Student: The target is a DUF2007 domain-containing protein from a Bacteroidales bacterium: MKEEHKSETTLVFTGLKWEAEIIKGLLESNDIRCIVENSSLSVFSPYIDSQGAKIFVLNENAELAKNLIENKEE

The starting nanobody, numbered sequentially, is: QVQLVESGGGLVQAGGSLRLSCAASGYTSRFIIVGWYRQAPGKERELVAGILISAGITYYADSVKGRFTISRDNAKNTVYLQMNSLKPEDTAVYYCAARGVIYDDPPYWGQGTQVTVSS

Computed backbone of the complex, before any changes:
């Protein structure tokens, strides 16, 4: 995949790797395809490992993904 | 202004149980993930367990699987860590941390609660 998929995706989550694993599981269980990119997260220093991940979804799934993560109806 | 307050720590014999609470106040509707971490003297702070507030999905460090259970009570803005079959190696200060979706905000940390497990 080339730069084209970057212009068609939306960032919906950034966090630690363990956090991204549970978010990815949530989204995939709802049939939302995820693109996960590893990332250094210096903002979590000094207390914990700053290795993290970003989760992107296709633009058409972005609103649903954000709602699932936040669960605005709680 | 967001505050996290841990409670429930103490001294317990090996094999015993403790239940930790992390009560949140302020702008808590912005939190999506809460994690329990621990730090023993001279060691780095390490993840123990985490929970996705919306769906209740949990994550556990291998060292605590089967012994610890994280849960939430969204009506009380409180997350719990039930610690069973405690070992001296579980001795540490336990911290809760909460964060929202926005990447550039650091997590909010509580002040910590001491757990000491005697043999």
């Amino acid at each position: 995949m080339k730069e084209e998929h970057k212009s068609e995706t939306t960032l919906v989550f950034t966090g630690l790797k363990w956090e991204a694993e549970i978010i990815k599981g949530l989204l995939e269980s709802n049939d939302i395809r995820c693109i996960v990119e590893n990332s250094s997260l210096s903002v979590f220093s000094p207390y914990i490992d700053s290795q993290g991940a970003k989760i992107f979804v296709l633009n058409e799934n972005a609103e649903l993904a954000k709602n699932l993560i936040e669960n605005k109806e709680e | 202004q967001v505050q996290l307050v841990e409670s429930g720590g103490g001294l317990v014999q090996a094999g015993g149980s403790l239940r930790l609470s992390c009560a949140a106040s302020g702008y808590t509707s912005r939190f999506i993930i809460v994690g329990w971490y621990r730090q023993a003297p001279g060691k780095e702070r390490e993840l123990v367990a985490g929970i996705l507030i919306s769906a209740g999905i949990t994550y556990y460090a291998d060292s605590v699987k089967g012994r610890f259970t994280i849960s939430r009570d969204n009506a009380k803005n409180t997350v719990y860590l039930q610690m069973n079959s405690l070992k001296p190696e579980d001795t540490a200060v336990y911290y809760c941390a909460a964060r929202g979706v926005i990447y550039d905000d650091p997590p909010y940390w509580g002040q910590g609660t001491q757990v000491t497990v005697s043999s």

Tutor: All structures here, and all verdicts on whether binding rises, falls or holds, are computed rather than measured.

Student: The first round is D105P, in the binder's CDR3, where D105 has no lasting contact with the target. Is the variant expected to keep, gain or lose binding?

Tutor: It is likely to gain binding, and becomes the baseline. The proline rests against the target's F44. A nonpolar ring probably suits that aromatic neighbor better than a carboxylate does, and may also stiffen the loop.

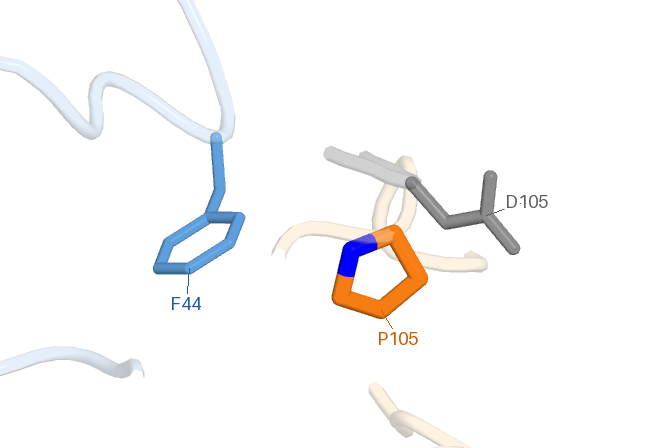
D105P beside the target's F44, with the old side chain gray, the new one orange and target residues blue. Here and below, any dashes link polar atoms that lie close in one sampled model; the discussion ignores those that don't recur across predictions.

Student: Next come R30S, I57A and R99N. R30 in CDR1 grazes the target's E70, N71 and K72, and I57 in CDR2 lies against its I22 and L26. R99 in CDR3 touches target F13, hydrogen-bonds to the T14 backbone and forms a salt bridge with E19. Is this combination neutral?

Tutor: No, it is predicted to be detrimental. S30 holds no contact, A57 only brushes I22, and N99 has just a hydrogen bond to E19. Lost hydrophobic contact and lost charge pairing could both contribute.

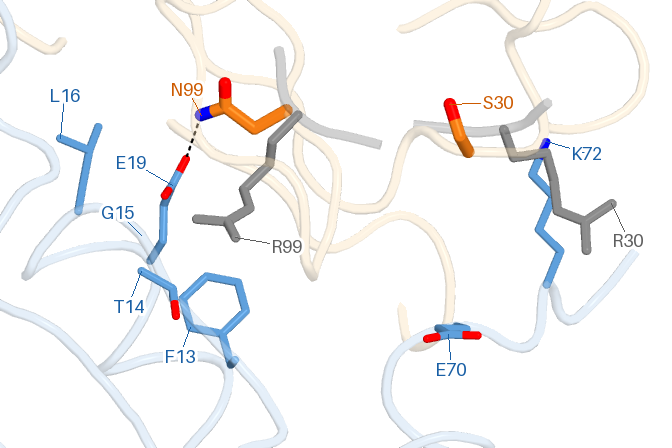
R99N and R30S, with target residues including T14, E19, E70 and K72.

Student: Does R99H alone, replacing that link to the target's F13, T14 and E19, reduce binding?

Tutor: Yes, it is predicted to, so the baseline stands. Histidine hydrogen-bonds to E19 and touches target F44, but the salt bridge and T14 bond disappear. Being shorter and mostly uncharged, it probably cannot hold E19 as arginine does.

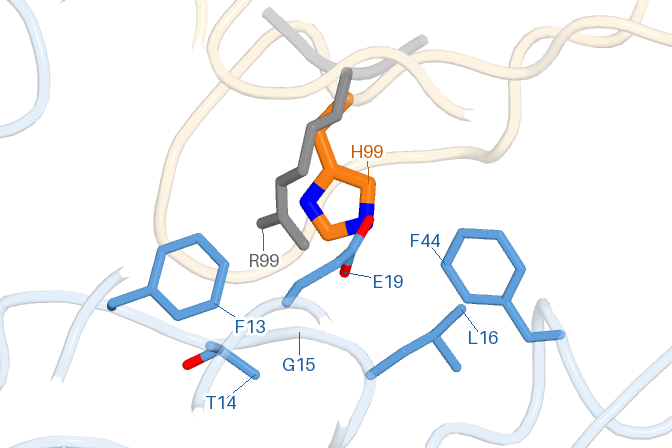
R99H, with the target's F13, T14, E19 and F44.

Student: I51 in CDR2 only skims the target's I22. What is the predicted binding consequence of I51L?

Tutor: None, or close to it, and I51 stays. Leucine skims target W18 instead. This position seems too peripheral for a swap between similar side chains to matter.

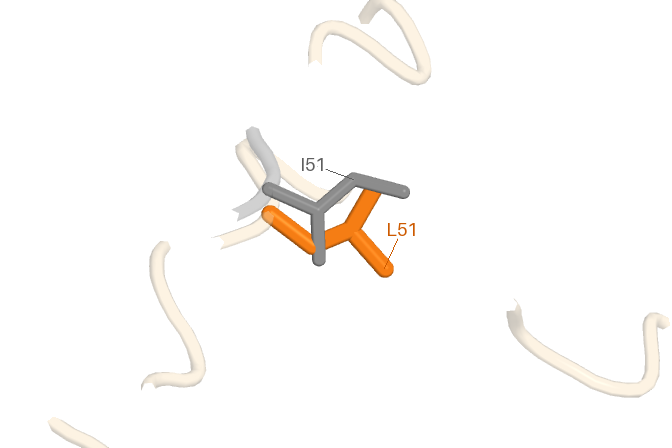
I51L, with no target residue near enough to be drawn.

Student: How would R99Y, again replacing the arginine that meets the target's F13, T14 and E19, change engagement?

Tutor: It is predicted to weaken engagement greatly, and is dropped. No reliable bound arrangement emerges, so there are no new contacts to inspect. Plausibly, a bulky neutral ring is a poor stand-in for a flexible, positive side chain.

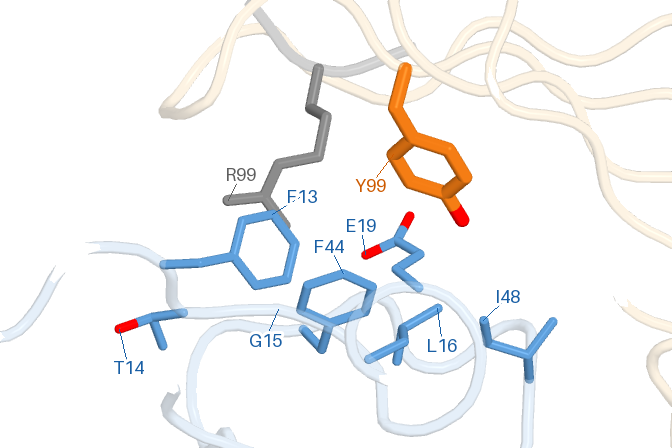
R99Y, with target residues including F13, T14, E19 and F44.

Student: L52 in CDR2 sits against the target's I23 and L26. Should L52V keep, gain or lose binding?

Tutor: It is likely to lose binding, so L52 stays. Valine touches I22 and I23 but misses L26, and the binder's framework Y37 loses its packing with target W18 and I48. This hydrophobic helix face seems to need leucine's reach.

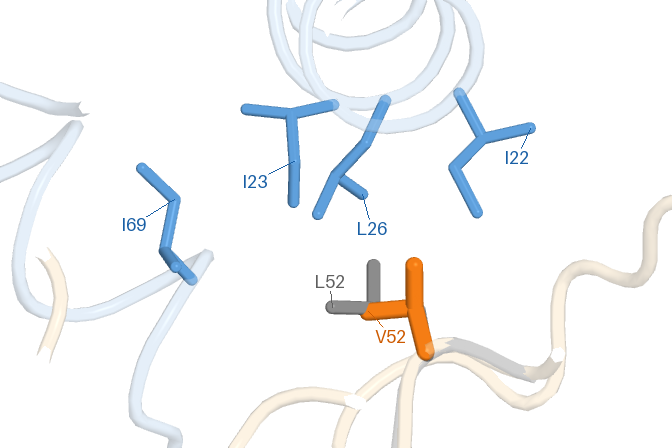
L52V, with the target's I22, I23, L26 and I69.

Student: Now V34M, Y59L and R99I. V34 in CDR1 brushes the target's W18, Y59 in CDR2 lies against W18 and I22, and R99 pairs with E19. Is the set neutral?

Tutor: No, it is predicted to be severely detrimental, with no dependable model of the complex. Removing R99 is a plausible cause given the earlier rounds, but the other substitutions may contribute.

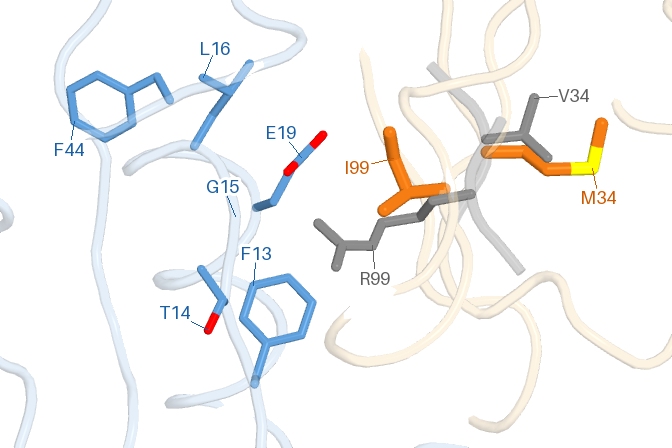
R99I and V34M, with target residues including F13, T14 and E19.

Student: P107 in CDR3 makes only glancing contact with the target's F44 and S45. Does P107Y reduce binding?

Tutor: No, it is predicted to increase it, and joins D105P in the baseline. The tyrosine lies against target L16 and hydrogen-bonds to E19, while the binder's D104 gains backbone and side-chain hydrogen bonds to target T14. A ring with a hydroxyl tip appears to suit a spot with both nonpolar and acidic neighbors.

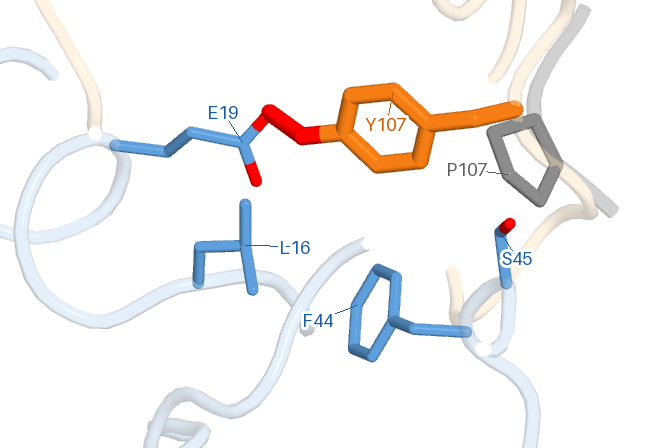
P107Y, with the target's L16, E19, F44 and S45.

Student: In this baseline, R30 hydrogen-bonds to the target's N71 backbone and forms a salt bridge with E73. What is the expected consequence of R30K?

Tutor: Negligible, and R30 is kept. Lysine trades those bonds for contact with target K72. Bonds near the target's chain end may be too fleeting to contribute much.

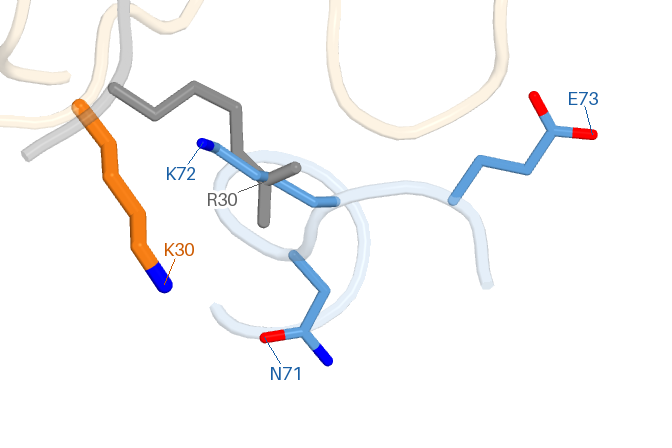
R30K, with the target's N71, K72 and E73.

Student: Consider I57L, R99H and I102R. I57 covers the target's I22 and L26, and R99 pairs with E19. I102 in CDR3 bonds backbone to backbone with target T14 and nestles against K66, I69 and E70. How would engagement change?

Tutor: It is predicted to weaken, so none is adopted. L57 keeps the same partners, while H99 loses the salt bridge. R102 gains one with E70, but loses the T14 bond and brings positive charge close to K66. Either CDR3 substitution could be costly.

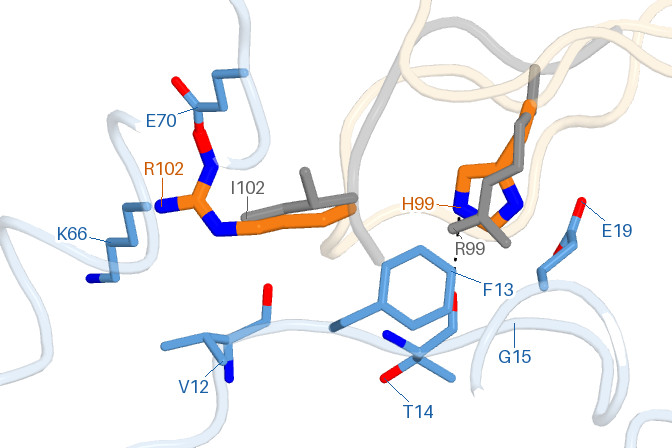
I102R and R99H, with target residues including T14, E19, K66 and E70.

Student: Next are A55T, R99K and P105D. A55 in CDR2 grazes the target's L26, R99 holds T14 and E19, and P105 now only brushes F44. Is binding expected to be kept, gained or lost?

Tutor: A large loss is likely. T55 still grazes L26, and D105 has no lasting partner. K99 keeps F13 and T14 but misses E19 despite its charge. That, along with undoing the earlier proline, may explain the drop.

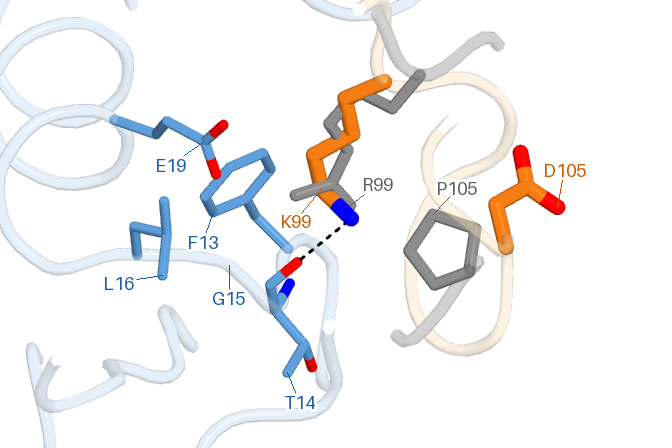
R99K and P105D, with target residues including F13, T14 and E19.

Student: Is R99S, which puts a small side chain where arginine meets the target's F13, T14 and E19, a neutral change?

Tutor: No, it is computed to be detrimental, and R99 stays. Serine makes no persistent contact, and the binder's D104 loses its bonds to T14. This suggests arginine also helps position the surrounding loop.

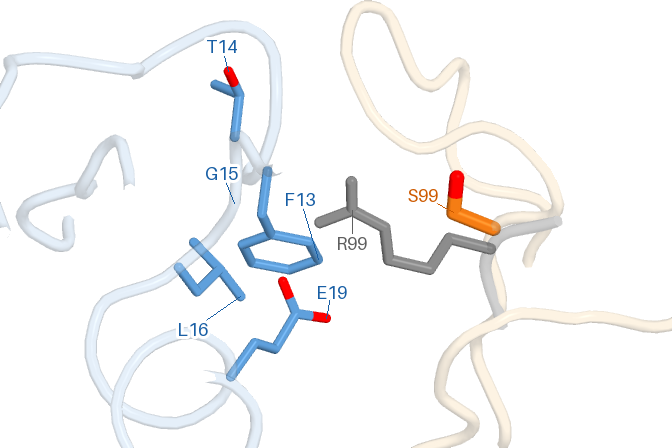
R99S, with target residues including F13, T14 and E19.

Student: Take I32V, S54D and Y107D. I32 in CDR1 touches the target's E70. S54 in CDR2 hydrogen-bonds to the backbone of target L68 and I69 and touches N71, while Y107 engages L16 and E19. Do they reduce binding?

Tutor: Yes, sharply, in the prediction. V32 makes only faint contact, D54 touches N71 and K72 without the backbone bonds, and D107 loses both partners. Aspartate probably suits neither the carbonyls at a helix end nor the vicinity of E19, though the individual costs are unknown.

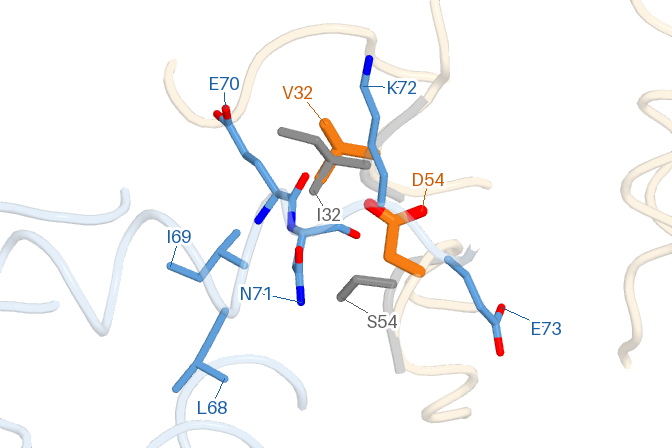
S54D and I32V, with the target's residues L68 through E73.

Student: Now I53L, I57L and Y103L. I53 in CDR2 has no regular partner, and I57 covers the target's I22 and L26. Y103 in CDR3 touches target L11 and V12 and hydrogen-bonds to the L11 backbone. What is predicted?

Tutor: Improvement. All three enter the baseline. L53 stays out of contact and L57 keeps its partners. L103 gives up the hydrogen bond but lies along L11, V12 and F13, and the binder's L52 adds contact with target I22. Better nonpolar fit is plausible, though no single substitution can be credited.

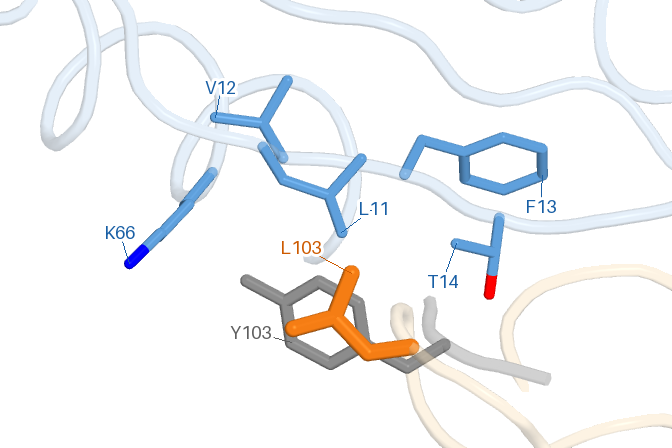
Y103L, with target residues including L11, V12 and F13.

Student: Y59 lies against the target's W18, E21 and I22. How would Y59A change engagement?

Tutor: It is predicted to leave engagement about unchanged, and Y59 is retained. Alanine touches only I22. The contacts do not explain why losing so much costs so little.

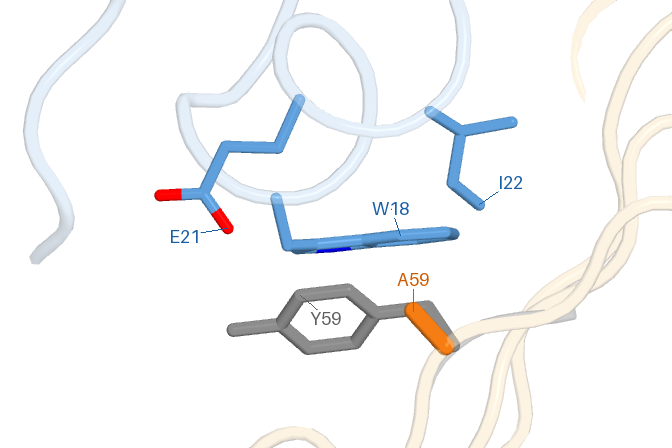
Y59A, with the target's W18, E21 and I22.

Student: Next are R99K, I102L and Y107K. R99 and Y107 both bond to the target's E19, with Y107 also on L16, while I102 meets T14, K66, I69 and E70. Should this variant keep, gain or lose binding?

Tutor: It is likely to lose binding, and is set aside. L102 preserves the isoleucine's contacts, but neither lysine engages E19, and the binder's D104 releases target T14. Positive charge alone seems insufficient near E19.

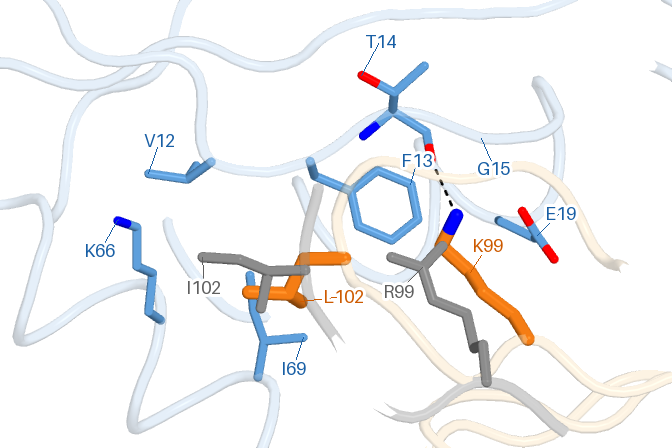
I102L and R99K, with target residues including T14, E19, K66 and I69.

Student: I32 now just skims the target's I69 and E70. Is I32F neutral?

Tutor: No, it is predicted to be detrimental, so I32 stays. The ring reaches target F13 and I69, but the binder's I33 loses F13 and its D104 loses the bonds to T14. The extra bulk may displace more useful contacts.

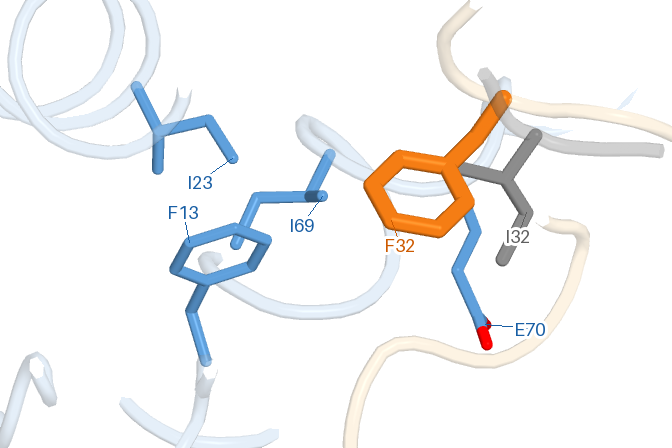
I32F, with the target's F13, I23, I69 and E70.

Student: Consider R30S, R99K and Y107K. R30 currently has no stable partner, R99 holds the target's F13, T14 and E19, and Y107 holds L16 and E19. Do they reduce binding?

Tutor: Yes, they are predicted to. S30 brushes target K72, K99 again misses E19, and K107 finds no lasting contact. The binder's D104 again lets go of T14. The resemblance to the other round with these lysines suggests that pair is responsible.

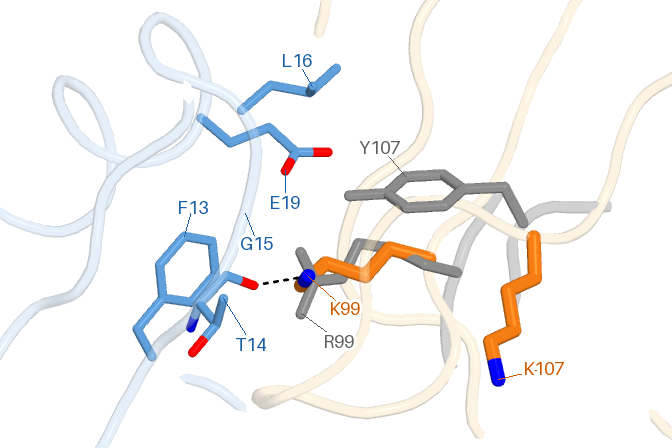
R99K and Y107K, with target residues including T14, L16 and E19.

Student: Which design is best overall?

Tutor: The baseline carrying I53L, I57L, Y103L, D105P and P107Y. It is predicted to bind far better than the starting design, with a confidently modelled interface.

Its sequence is: QVQLVESGGGLVQAGGSLRLSCAASGYTSRFIIVGWYRQAPGKERELVAGILLSAGLTYYADSVKGRFTISRDNAKNTVYLQMNSLKPEDTAVYYCAARGVILDPPYYWGQGTQVTVSS

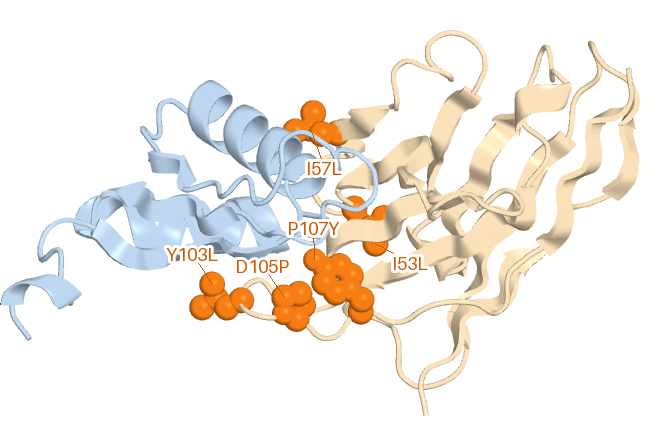
The final complex, with the target pale blue, the binder pale orange and side chains that differ from the start as orange spheres.

Student: What does this target want from a binder?

Tutor: The predictions favor arginine at binder position 99, joining the target's T14 backbone and E19, with tyrosine at 107 covering L16 and also bonding to E19. Between them, they favor proline over aspartate at 105, and a loop that follows the target's strand: I102 and D104 bond to T14, and L103 lies along L11 to F13.

On the target's helix, they favor aliphatic side chains with enough reach, namely leucine at binder positions 52 and 57, against I22, I23 and L26. The binder's I33, Y37 and L47 surround target W18, though they are never varied, and its small, polar S54 bonds to the L68 and I69 backbone. Binder positions 30, 51 and 59 tolerate the single substitutions tried.

The predictions argue against replacing R99, shortening L52 or putting a bulky ring at 32. Less certainly, since these occur only in combinations, they disfavor aspartate at 54, arginine at 102 and a charged residue at 107.